Mutating an antibody Fv against a C2 domain-containing protein

The target is a C2 domain-containing protein from Liliopsida, possibly just one domain of it: MNLAERAAPGQMVGLLKVRVLRGVNLAVRDLWSSDPYVILKMGKQKLKTRVIKCNTNPVWNEELTLYVEDPALPVRLEVYDKDTFSLDDRMGNAEFDIHPFVEAVKMNLEGLPNGTIIRKVVPCRRNCLAEESHVNWSDGEVVQDLVLRLRNVECGEVELQLHWISIPGSGGL

The starting Fv, with each chain numbered sequentially: VH: QITLKESGPTLVKPTQTLTLTCTFSGFSMSNVEIMVSWIRQPPGKALEWLALINYADDKRNNPSLKSRLTVTKDTSKNQVVLTMTNMDPVDTATYYCARGRYPRGFDYWGQGTLVTVSS VL: DIQMTQSPSSLSTSVGDRVTITCRASQGIRKKLAWYQQKPGKAPKLLIYEASSLQSGVASRFSGSGSGTDFTFTISSLQPEDVATYFCQQSYREPGTFGQGTKLEIK

Folding the sequences together gives this model.
């Protein structure tokens, strides 16, 4: 069975632009430092940032764009240390739910003041949020800022920002 | 062409704070692969890595000495400074600053300065 | 901390001889190992990095091999200027630990 779920009336198909802003206090993997990069996964899609050499607080400011057929699928994030002479080391992982963001986009809001908070998502045991995440209205569009605490590692956070790109004919997005 | 030189006191008393300055030339700390490190060698003993600092102000201290060490840099003066608190006679050593080039190793070293900790 | 054990602790041999020094890590360090030479009264000099890569400007008689826990440093034909103490260092984990050294002398 093809598990690619088709968009139904009222479901969204579009592009999720994930701006990978920075890492904070990422784990060290050798004496020198770490050469971190980020992989995003959603369904069969796999995208990665560039490698930033020798930095445990890297600033990527890099945009990765995912095609979204099923907003119920989580986006998975993995951080690695690039190693020129051997296999890359793991530096932790996380995931996030895009449903609150997509629902805010579906509202087709307009005329709101910059910084209007549309929705709040709070940290809990079921998610990887390091702090409260706001879906807000900024410069005519819906934006969500996320700070994710990495799992399966001794330390580290990754900061992201979500934007939406409508596909022509995608049903109001 | 690439040089590093350690400067500071050669005699300190127990409990005093040691401050050493590494002044370097022939390279820039704006290079992402370059770092400056402090390494010491007690007389007749093995080298011991102390601390390093890189282009991004990313700092590392030997965990066994972490609370005693501070490393800072001043890129406008081509200097890296080590501060080590609560000196003890067992800290008597030759102190080196060295350039590291990731992922190779410490490819350039200063001549070292002997620091004696005694009453 | 990863312990680095060198063998032998000292070695006396003749000009022209092949010299072999070993370094063993207390846990796997992949190829994250460097070899340094230190002459009396002088700072260390990097010879070999990443277990087997020769540093620029270093004579070809020096070589290194190994991976994981067991590493070997070789001087193919000993020269008078090679009298020194030789150290390995792992850079796999903080703190980057050095071996105790091998003192090399000419008989």
């Amino acid at each position: 069975m093809n598990l690619a779920e088709r968009a139904a009336p009222g479901q969204m198909v579009g592009l999720l632009k994930v701006r990978v802003l920075r890492g904070v206090n990422l784990a060290v993997r050798d004496l020198w430092s770490s050469d971190p990069y980020v992989i995003l996964k959603m369904g069969k899609q796999k995208l990665k940032t560039r490698v930033i050499k020798c930095n445990t607080n890297p600033v990527w400011n890099e945009e990765l764009t995912l095609y979204v057929e099923d907003p119920a699928l989580p986006v998975r994030l993995e951080v690695y240390d690039k190693d020129t002479f051997s296999l890359d080391d793991r530096m932790g992982n996380a995931e996030f739910d895009i449903h609150p963001f997509v629902e805010a986009v579906k509202m087709n809001l307009e005329g709101l003041p910059n910084g209007t908070i549309i929705r709040k998502v709070v940290p809990c045991r079921r998610n990887c949020l390091a702090e409260e995440s706001h879906v807000n209205w900024s410069d005519g569009e819906v934006v969500q800022d996320l700070v994710l605490r990495l799992r399966n590692v001794e330390c580290g956070e990754v900061e992201l920002q979500l934007h939406w790109i409508s596909i022509p004919g995608s049903g109001g997005l | 062409q690439i040089t590093l030189k350690e400067s500071g006191p050669t005699l300190v008393k127990p409990t005093q704070t040691l401050t050493l300055t590494c002044t370097f030339s022939g390279f820039s700390m704006s290079n992402v692969e370059i770092m400056v490190s402090w390494i010491r060698q007690p007389p007749g003993k093995a080298l011991e890595w102390l601390a390093l600092i890189n282009y991004a102000d990313d700092k590392r201290n030997n965990p066994s000495l972490k609370s005693r060490l501070t490393v800072t840099k001043d890129t406008s003066k081509n200097q890296v400074v080590l501060t080590m608190t609560n000196m003890d006679p067992v800290d008597t050593a030759t102190y080196y600053c060295a350039r590291g080039r990731y992922p190779r190793g410490f490819d350039y070293w200063g001549q070292g300065t002997l620091v004696t900790v005694s009453s | 901390d990863i312990q680095m054990t060198q063998s032998p602790s000292s070695l006396s041999t003749s000009v022209g001889d092949r010299v072999t020094i070993t370094c063993r890590a207390s846990q796997g360090i992949r190829k994250k190992l460097a070899w340094y030479q230190q002459k009396p009264g002088k700072a260390p000099k990097l010879l070999i990095y990443e277990a087997s890569s020769l540093q620029s400007g270093v004579a070809s008689r020096f070589s290194g091999s190994g991976s994981g826990t067991d590493f070997t440093f070789t001087i193919s034909s000993l020269q008078p200027e090679d009298v020194a103490t030789y150290f390995c260092q792992q850079s796999y984990r903080e703190p980057g630990t050095f071996g105790q050294g091998t003192k090399l002398e000419i008989k």

All structures and binding effects here come from computation, not from experiment.

What happens on mutating VH proline 103 to glycine, where the proline rests against target Phe85? Computed binding goes down sharply, and the Fv has no reliable placement on the target. Glycine probably gives up both the ring's contact and the stiffness proline lends to CDR-H3.

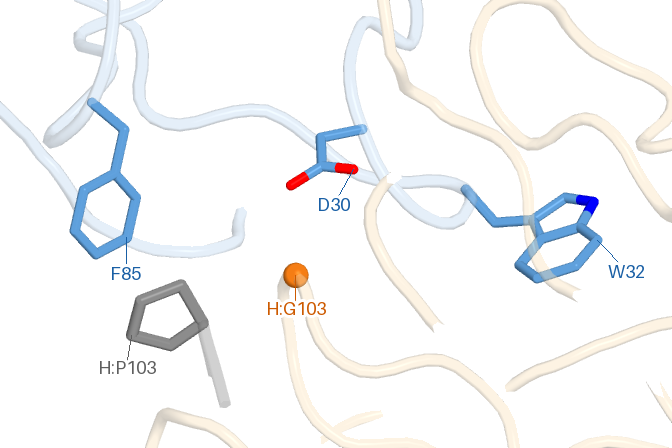
VH proline 103 to glycine near target Asp30, Trp32 and Phe85, with the old side chain gray, the new one orange and target residues blue. Throughout, dashed lines are the polar contacts of just the one model drawn; the discussion ignores those that don't recur across predictions.

How does VL glycine 96 to lysine fare, at a position that just grazes target Leu31? It is predicted to be severely damaging. No trustworthy complex emerges, but a long, charged side chain may fit poorly beside that leucine.

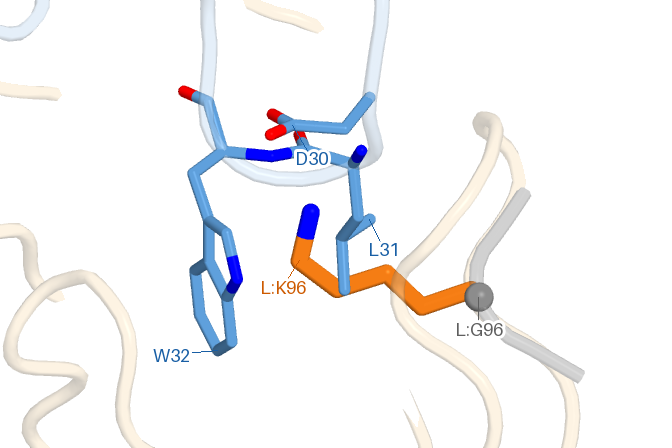
VL glycine 96 to lysine, overlaid on the earlier pose, with target Asp30, Leu31 and Trp32.

What about VH arginine 60 to leucine with VL arginine 93 to glutamate? The first arginine lies against target Val28, and the second hydrogen-bonds to the backbone of target Arg29. The pair is predicted to bind far worse. With no dependable structure, the contacts cannot say which mutation is responsible.

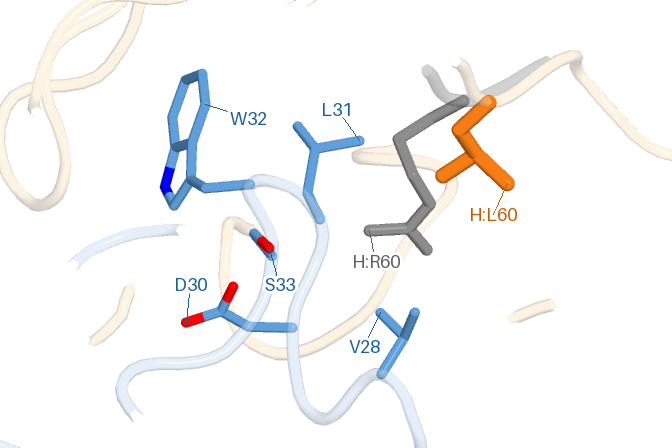
VH arginine 60 to leucine, overlaid on the earlier pose, with target Val28, Asp30 and Leu31.

What does VL lysine 32 to tyrosine do, given the lysine's salt bridge to target Asp83? Computed binding goes down. The new contacts are uncertain, though losing a positive charge beside an aspartate is a plausible cause.

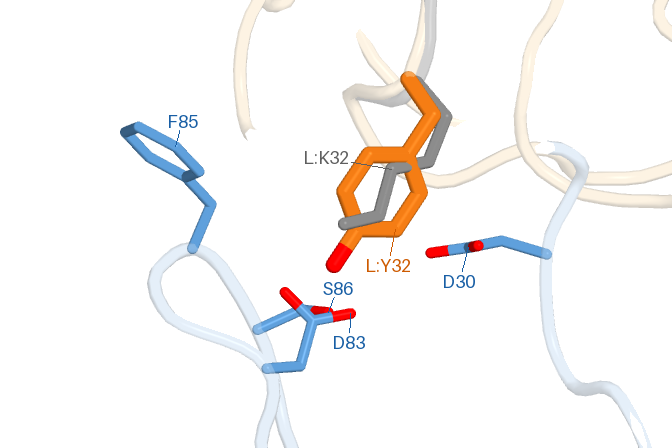
VL lysine 32 to tyrosine, overlaid on the earlier pose, with target Asp30, Asp83 and Phe85.

And VL serine 91 to arginine? The serine nestles against target Leu31 and Trp32 and shares a backbone hydrogen bond with that leucine. The variant is a much poorer predicted binder and cannot be placed with confidence. Arginine may be too large and too charged for this nonpolar spot.

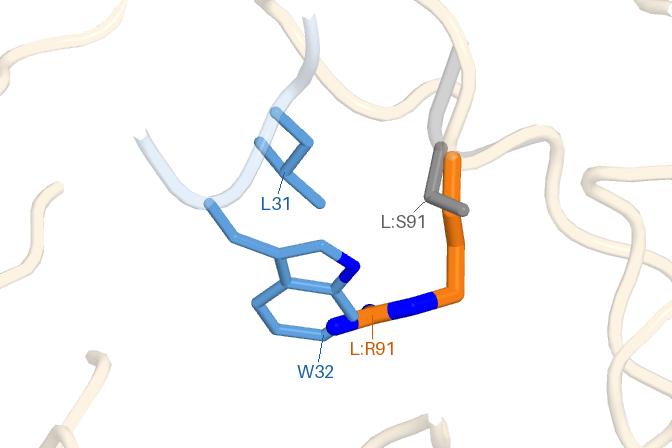
VL serine 91 to arginine, overlaid on the earlier pose, with target Leu31 and Trp32.

What follows from three VH mutations, asparagine 54 to methionine, tyrosine 102 to asparagine and glycine 105 to isoleucine? VH Asn54 hydrogen-bonds to the backbone of target Cys54. The tyrosine touches target Trp32, Asp35 and Cys54, hydrogen-bonding to the aspartate, while the glycine brushes Trp32. Together they are predicted to diminish binding greatly. No clear binding mode remains, so lost hydrogen bonds and crowding are only guesses at the cause.

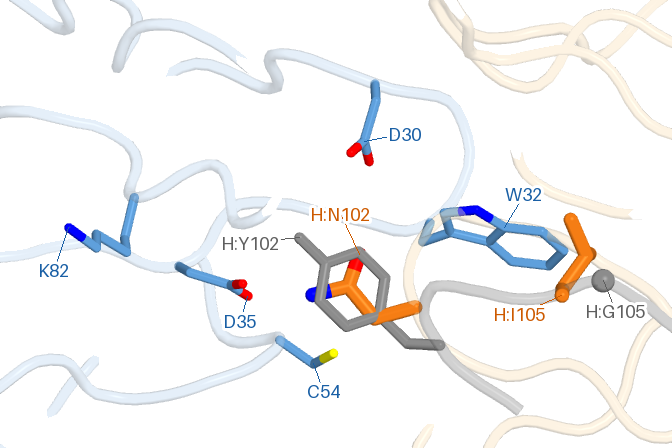
VH tyrosine 102 to asparagine and glycine 105 to isoleucine, overlaid on the earlier pose, with target Trp32, Asp35 and Cys54.

How do VH alanine 56 to tyrosine and VH phenylalanine 106 to tryptophan fare together? The alanine skims target Asn55, and the phenylalanine presses on target Trp32. The variant is predicted to bind worse, and its position on the target is unresolved. Both side chains grow, so either might crowd the site.

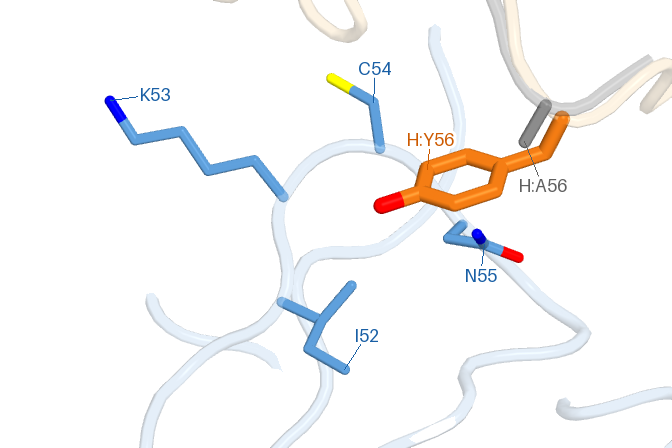
VH alanine 56 to tyrosine, overlaid on the earlier pose, with target Lys53, Cys54 and Asn55.

What is the effect of VH aspartate 58 to threonine? The aspartate hydrogen-bonds to target Ser33 and to both the side chain and backbone of target Thr56. Computed binding goes down steeply, with no credible complex to inspect. Neutral, branched threonine probably cannot accept the same set of hydrogen bonds. The starting design is still the running best.

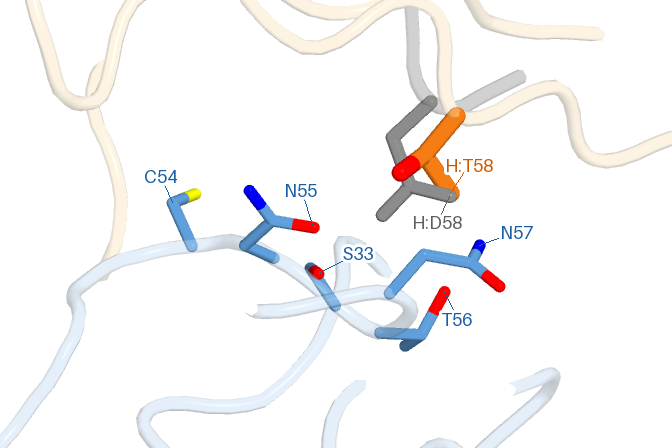
VH aspartate 58 to threonine, with target Ser33 and Thr56.

What about VH tyrosine 102 to lysine, replacing the ring that meets target Trp32 and Cys54 and hydrogen-bonds to target Asp35? This is predicted to be advantageous and becomes the running best. Lysine still touches Trp32 and Cys54, and forms a salt bridge with Asp35, the likely source of the gain. Elsewhere, VH Leu52, Ala56 and Asp58 settle against target Leu31, Asn55 and Thr56, respectively.

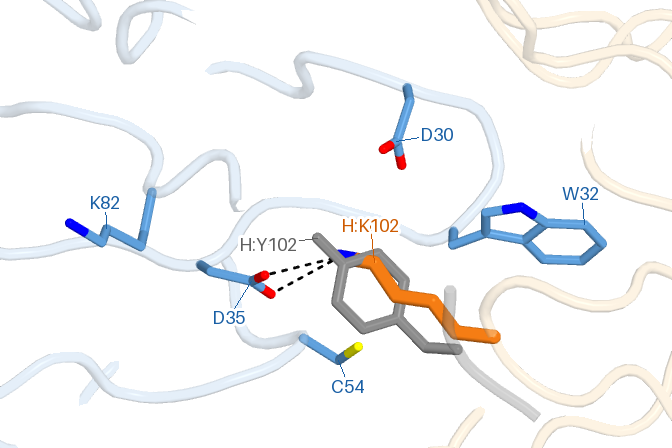
VH tyrosine 102 to lysine, with target Trp32, Asp35 and Cys54.

What comes of adding VL glutamate 94 to tyrosine and VL proline 95 to asparagine? The glutamate only just reaches target Leu31, and the proline has no lasting target contact. Computed binding goes up, and both mutations are carried forward. The tyrosine grazes target Val28 and Leu31, and the asparagine grazes Leu31, which explains little. VH Phe106 now packs against target Leu31 and VL Arg93 against target Arg29, so the benefit may be indirect, through how the loops sit.

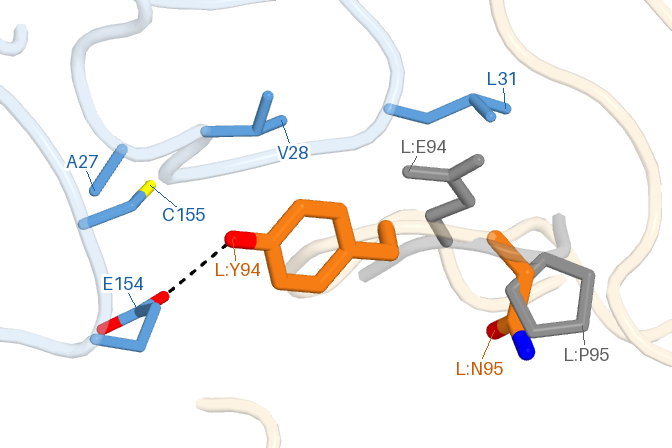
VL glutamate 94 to tyrosine and proline 95 to asparagine, with target Val28, Leu31 and Glu154.

What if a trial combines VH phenylalanine 106 to leucine, VL isoleucine 29 to valine and VL arginine 30 to lysine? In the running best, the phenylalanine touches target Leu31 and Trp32, the isoleucine makes no consistent contact, and the arginine pairs with target Asp89. The result is a better predicted binder, and all three are kept.

VL Lys30 forms salt bridges with target Asp83 and Asp89 and hydrogen-bonds to target Ser86 and the Leu87 backbone. VH Leu106 keeps the contact with target Trp32, while VL Val29 stays out of the interface. A few contacts disappear, including the bond from VH Asp58 to target Ser33. The lysine's fit to the acidic patch is an appealing explanation, but the trial does not isolate it.

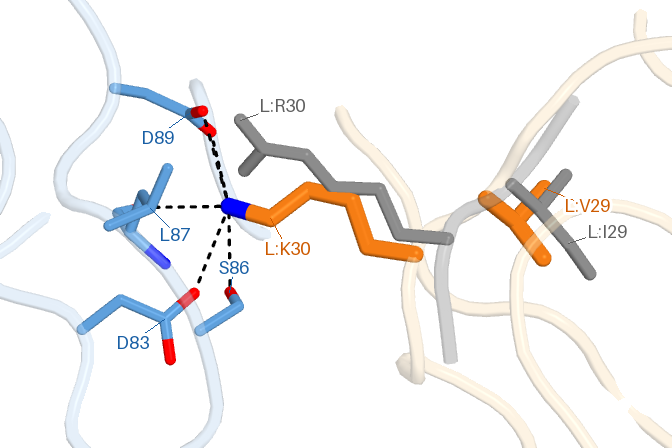
VL arginine 30 to lysine and isoleucine 29 to valine, with target Asp83, Ser86, Leu87 and Asp89.

How does the design respond to VH lysine 102 to aspartate, where the lysine pairs with target Asp35 and touches Cys54? It is predicted to bind worse, so lysine stays. The aspartate keeps the Cys54 contact and hydrogen-bonds to target Ser33, but puts a negative charge beside Asp35. VL Tyr94 also loses contacts it has by now developed with target Val28 and Glu154. Charge probably explains the predicted order at VH 102: lysine, then tyrosine, with aspartate also behind lysine.

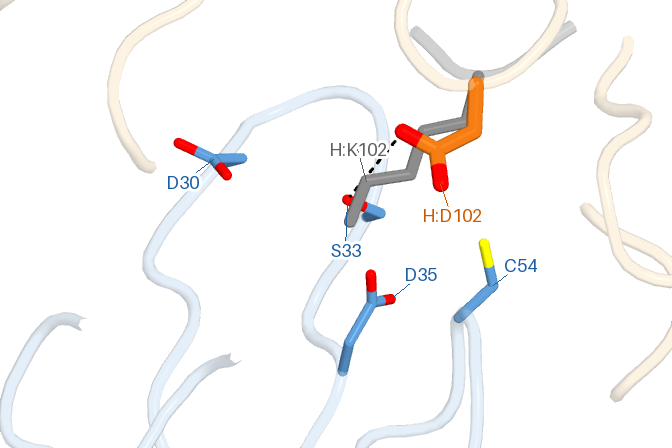
VH lysine 102 to aspartate, with target Ser33, Asp35 and Cys54.

What does VL asparagine 95 to phenylalanine do at a position that lightly brushes target Leu31? It is predicted to diminish binding and is not kept. The ring makes no more of that contact than asparagine does. Among shifts elsewhere, VH Arg60 and VL Lys30 lose hydrogen bonds to the backbones of target Asp30 and Leu87, respectively, suggesting an indirect cost.

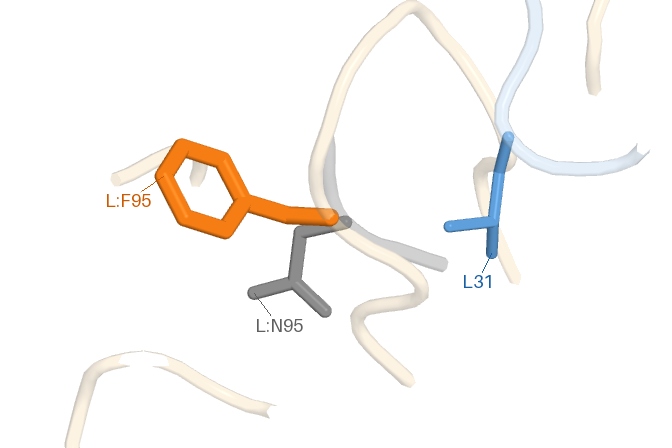
VL asparagine 95 to phenylalanine, with target Leu31.

What about VH asparagine 54 to valine, VL serine 91 to tyrosine and VL tyrosine 94 to methionine? In the running best, these residues hydrogen-bond to the target: the asparagine to the Cys54 backbone, the serine to Trp32 and the Leu31 backbone, and the tyrosine to Glu154 and the Val28 backbone. The combination is predicted to be highly damaging and is dropped. The valine touches target Trp32, the new tyrosine Leu31 and Trp32, and the methionine Val28, but of those hydrogen bonds only the one to Leu31 survives. VH Tyr55 also lets go of target Lys53 and Cys54. These losses probably outweigh gains elsewhere, though no single mutation can be blamed.

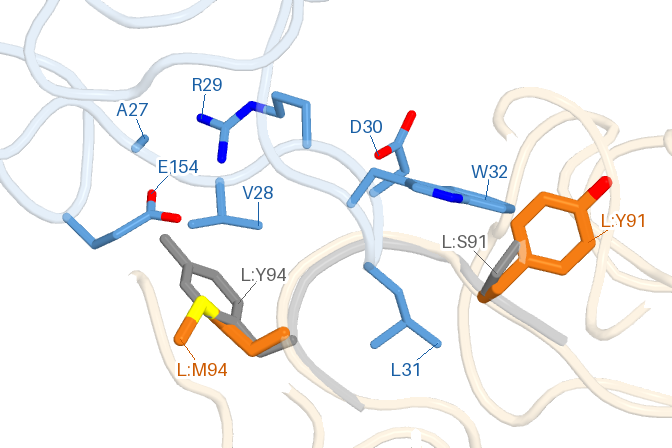
VL serine 91 to tyrosine and tyrosine 94 to methionine, with target Val28, Leu31, Trp32 and Glu154.

What results from VH glutamate 33 to aspartate, VH proline 103 to glycine and VL tyrosine 94 to isoleucine? The glutamate pairs with target Lys53, the proline meets target Phe85, and the tyrosine holds target Val28 and Glu154. Computed binding goes down a long way, leaving the running best unchanged. Aspartate preserves the salt bridge, but glycine scarcely reaches Phe85 and isoleucine retains only packing against Val28. VH Arg60 also loses its hold on target Asp30 and Leu31. The glycine is a likely contributor, since it is predicted to be damaging alone in the first trial.

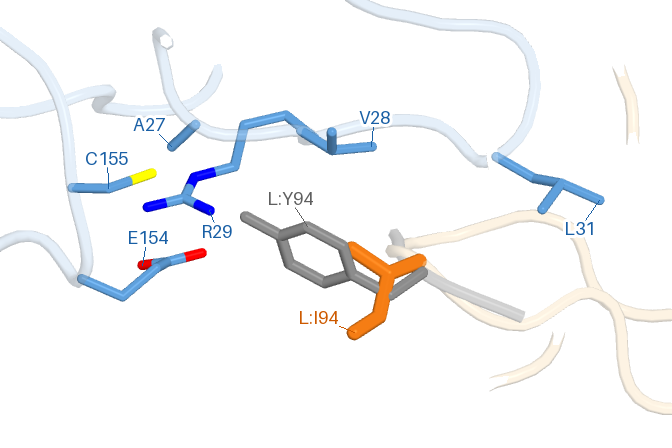
VL tyrosine 94 to isoleucine, with target Val28, Leu31 and Glu154.

The best design overall carries VH Lys102 and Leu106 with VL Val29, Lys30, Tyr94 and Asn95. It is predicted to bind far better than the start, with moderate confidence in its modelled interface.

Its sequence: VH: QITLKESGPTLVKPTQTLTLTCTFSGFSMSNVEIMVSWIRQPPGKALEWLALINYADDKRNNPSLKSRLTVTKDTSKNQVVLTMTNMDPVDTATYYCARGRKPRGLDYWGQGTLVTVSS VL: DIQMTQSPSSLSTSVGDRVTITCRASQGVKKKLAWYQQKPGKAPKLLIYEASSLQSGVASRFSGSGSGTDFTFTISSLQPEDVATYFCQQSYRYNGTFGQGTKLEIK

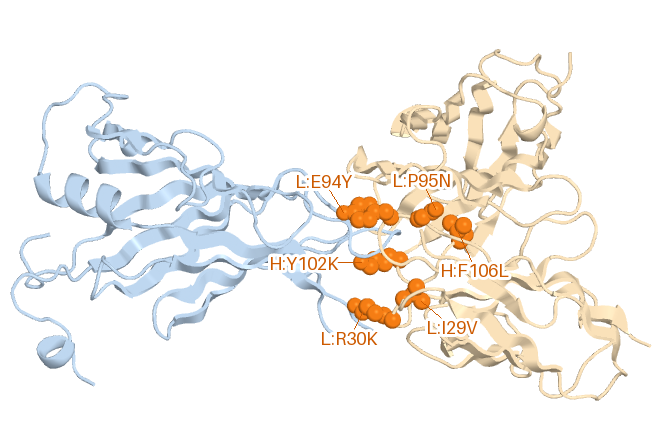
The whole final complex, with the target pale blue, the Fv pale orange and side chains that differ from the start as orange spheres.

The predictions favor a binder that surrounds target Leu31 and Trp32 and matches the charges around them. VH Met35, Trp49, Leu52 and Leu106 supply nonpolar packing, alongside a small serine at VL 91, while VH Pro103 meets target Phe85. Lysines suit the target's aspartates: VH 102 for Asp35, VL 32 for Asp30 and Asp83, and, with less direct evidence, VL 30 for Asp83 and Asp89. An acidic residue at VH 33 answers target Lys53.

They also favor keeping the hydrogen bonds of VH Asp58, and probably those of VH Asn54, VH Arg60 and VL Tyr94, which are changed only in combinations. They argue against negative charge at VH 102, glycine at VH 103, and bulky replacements at VL 91, 95 and 96 beside target Leu31.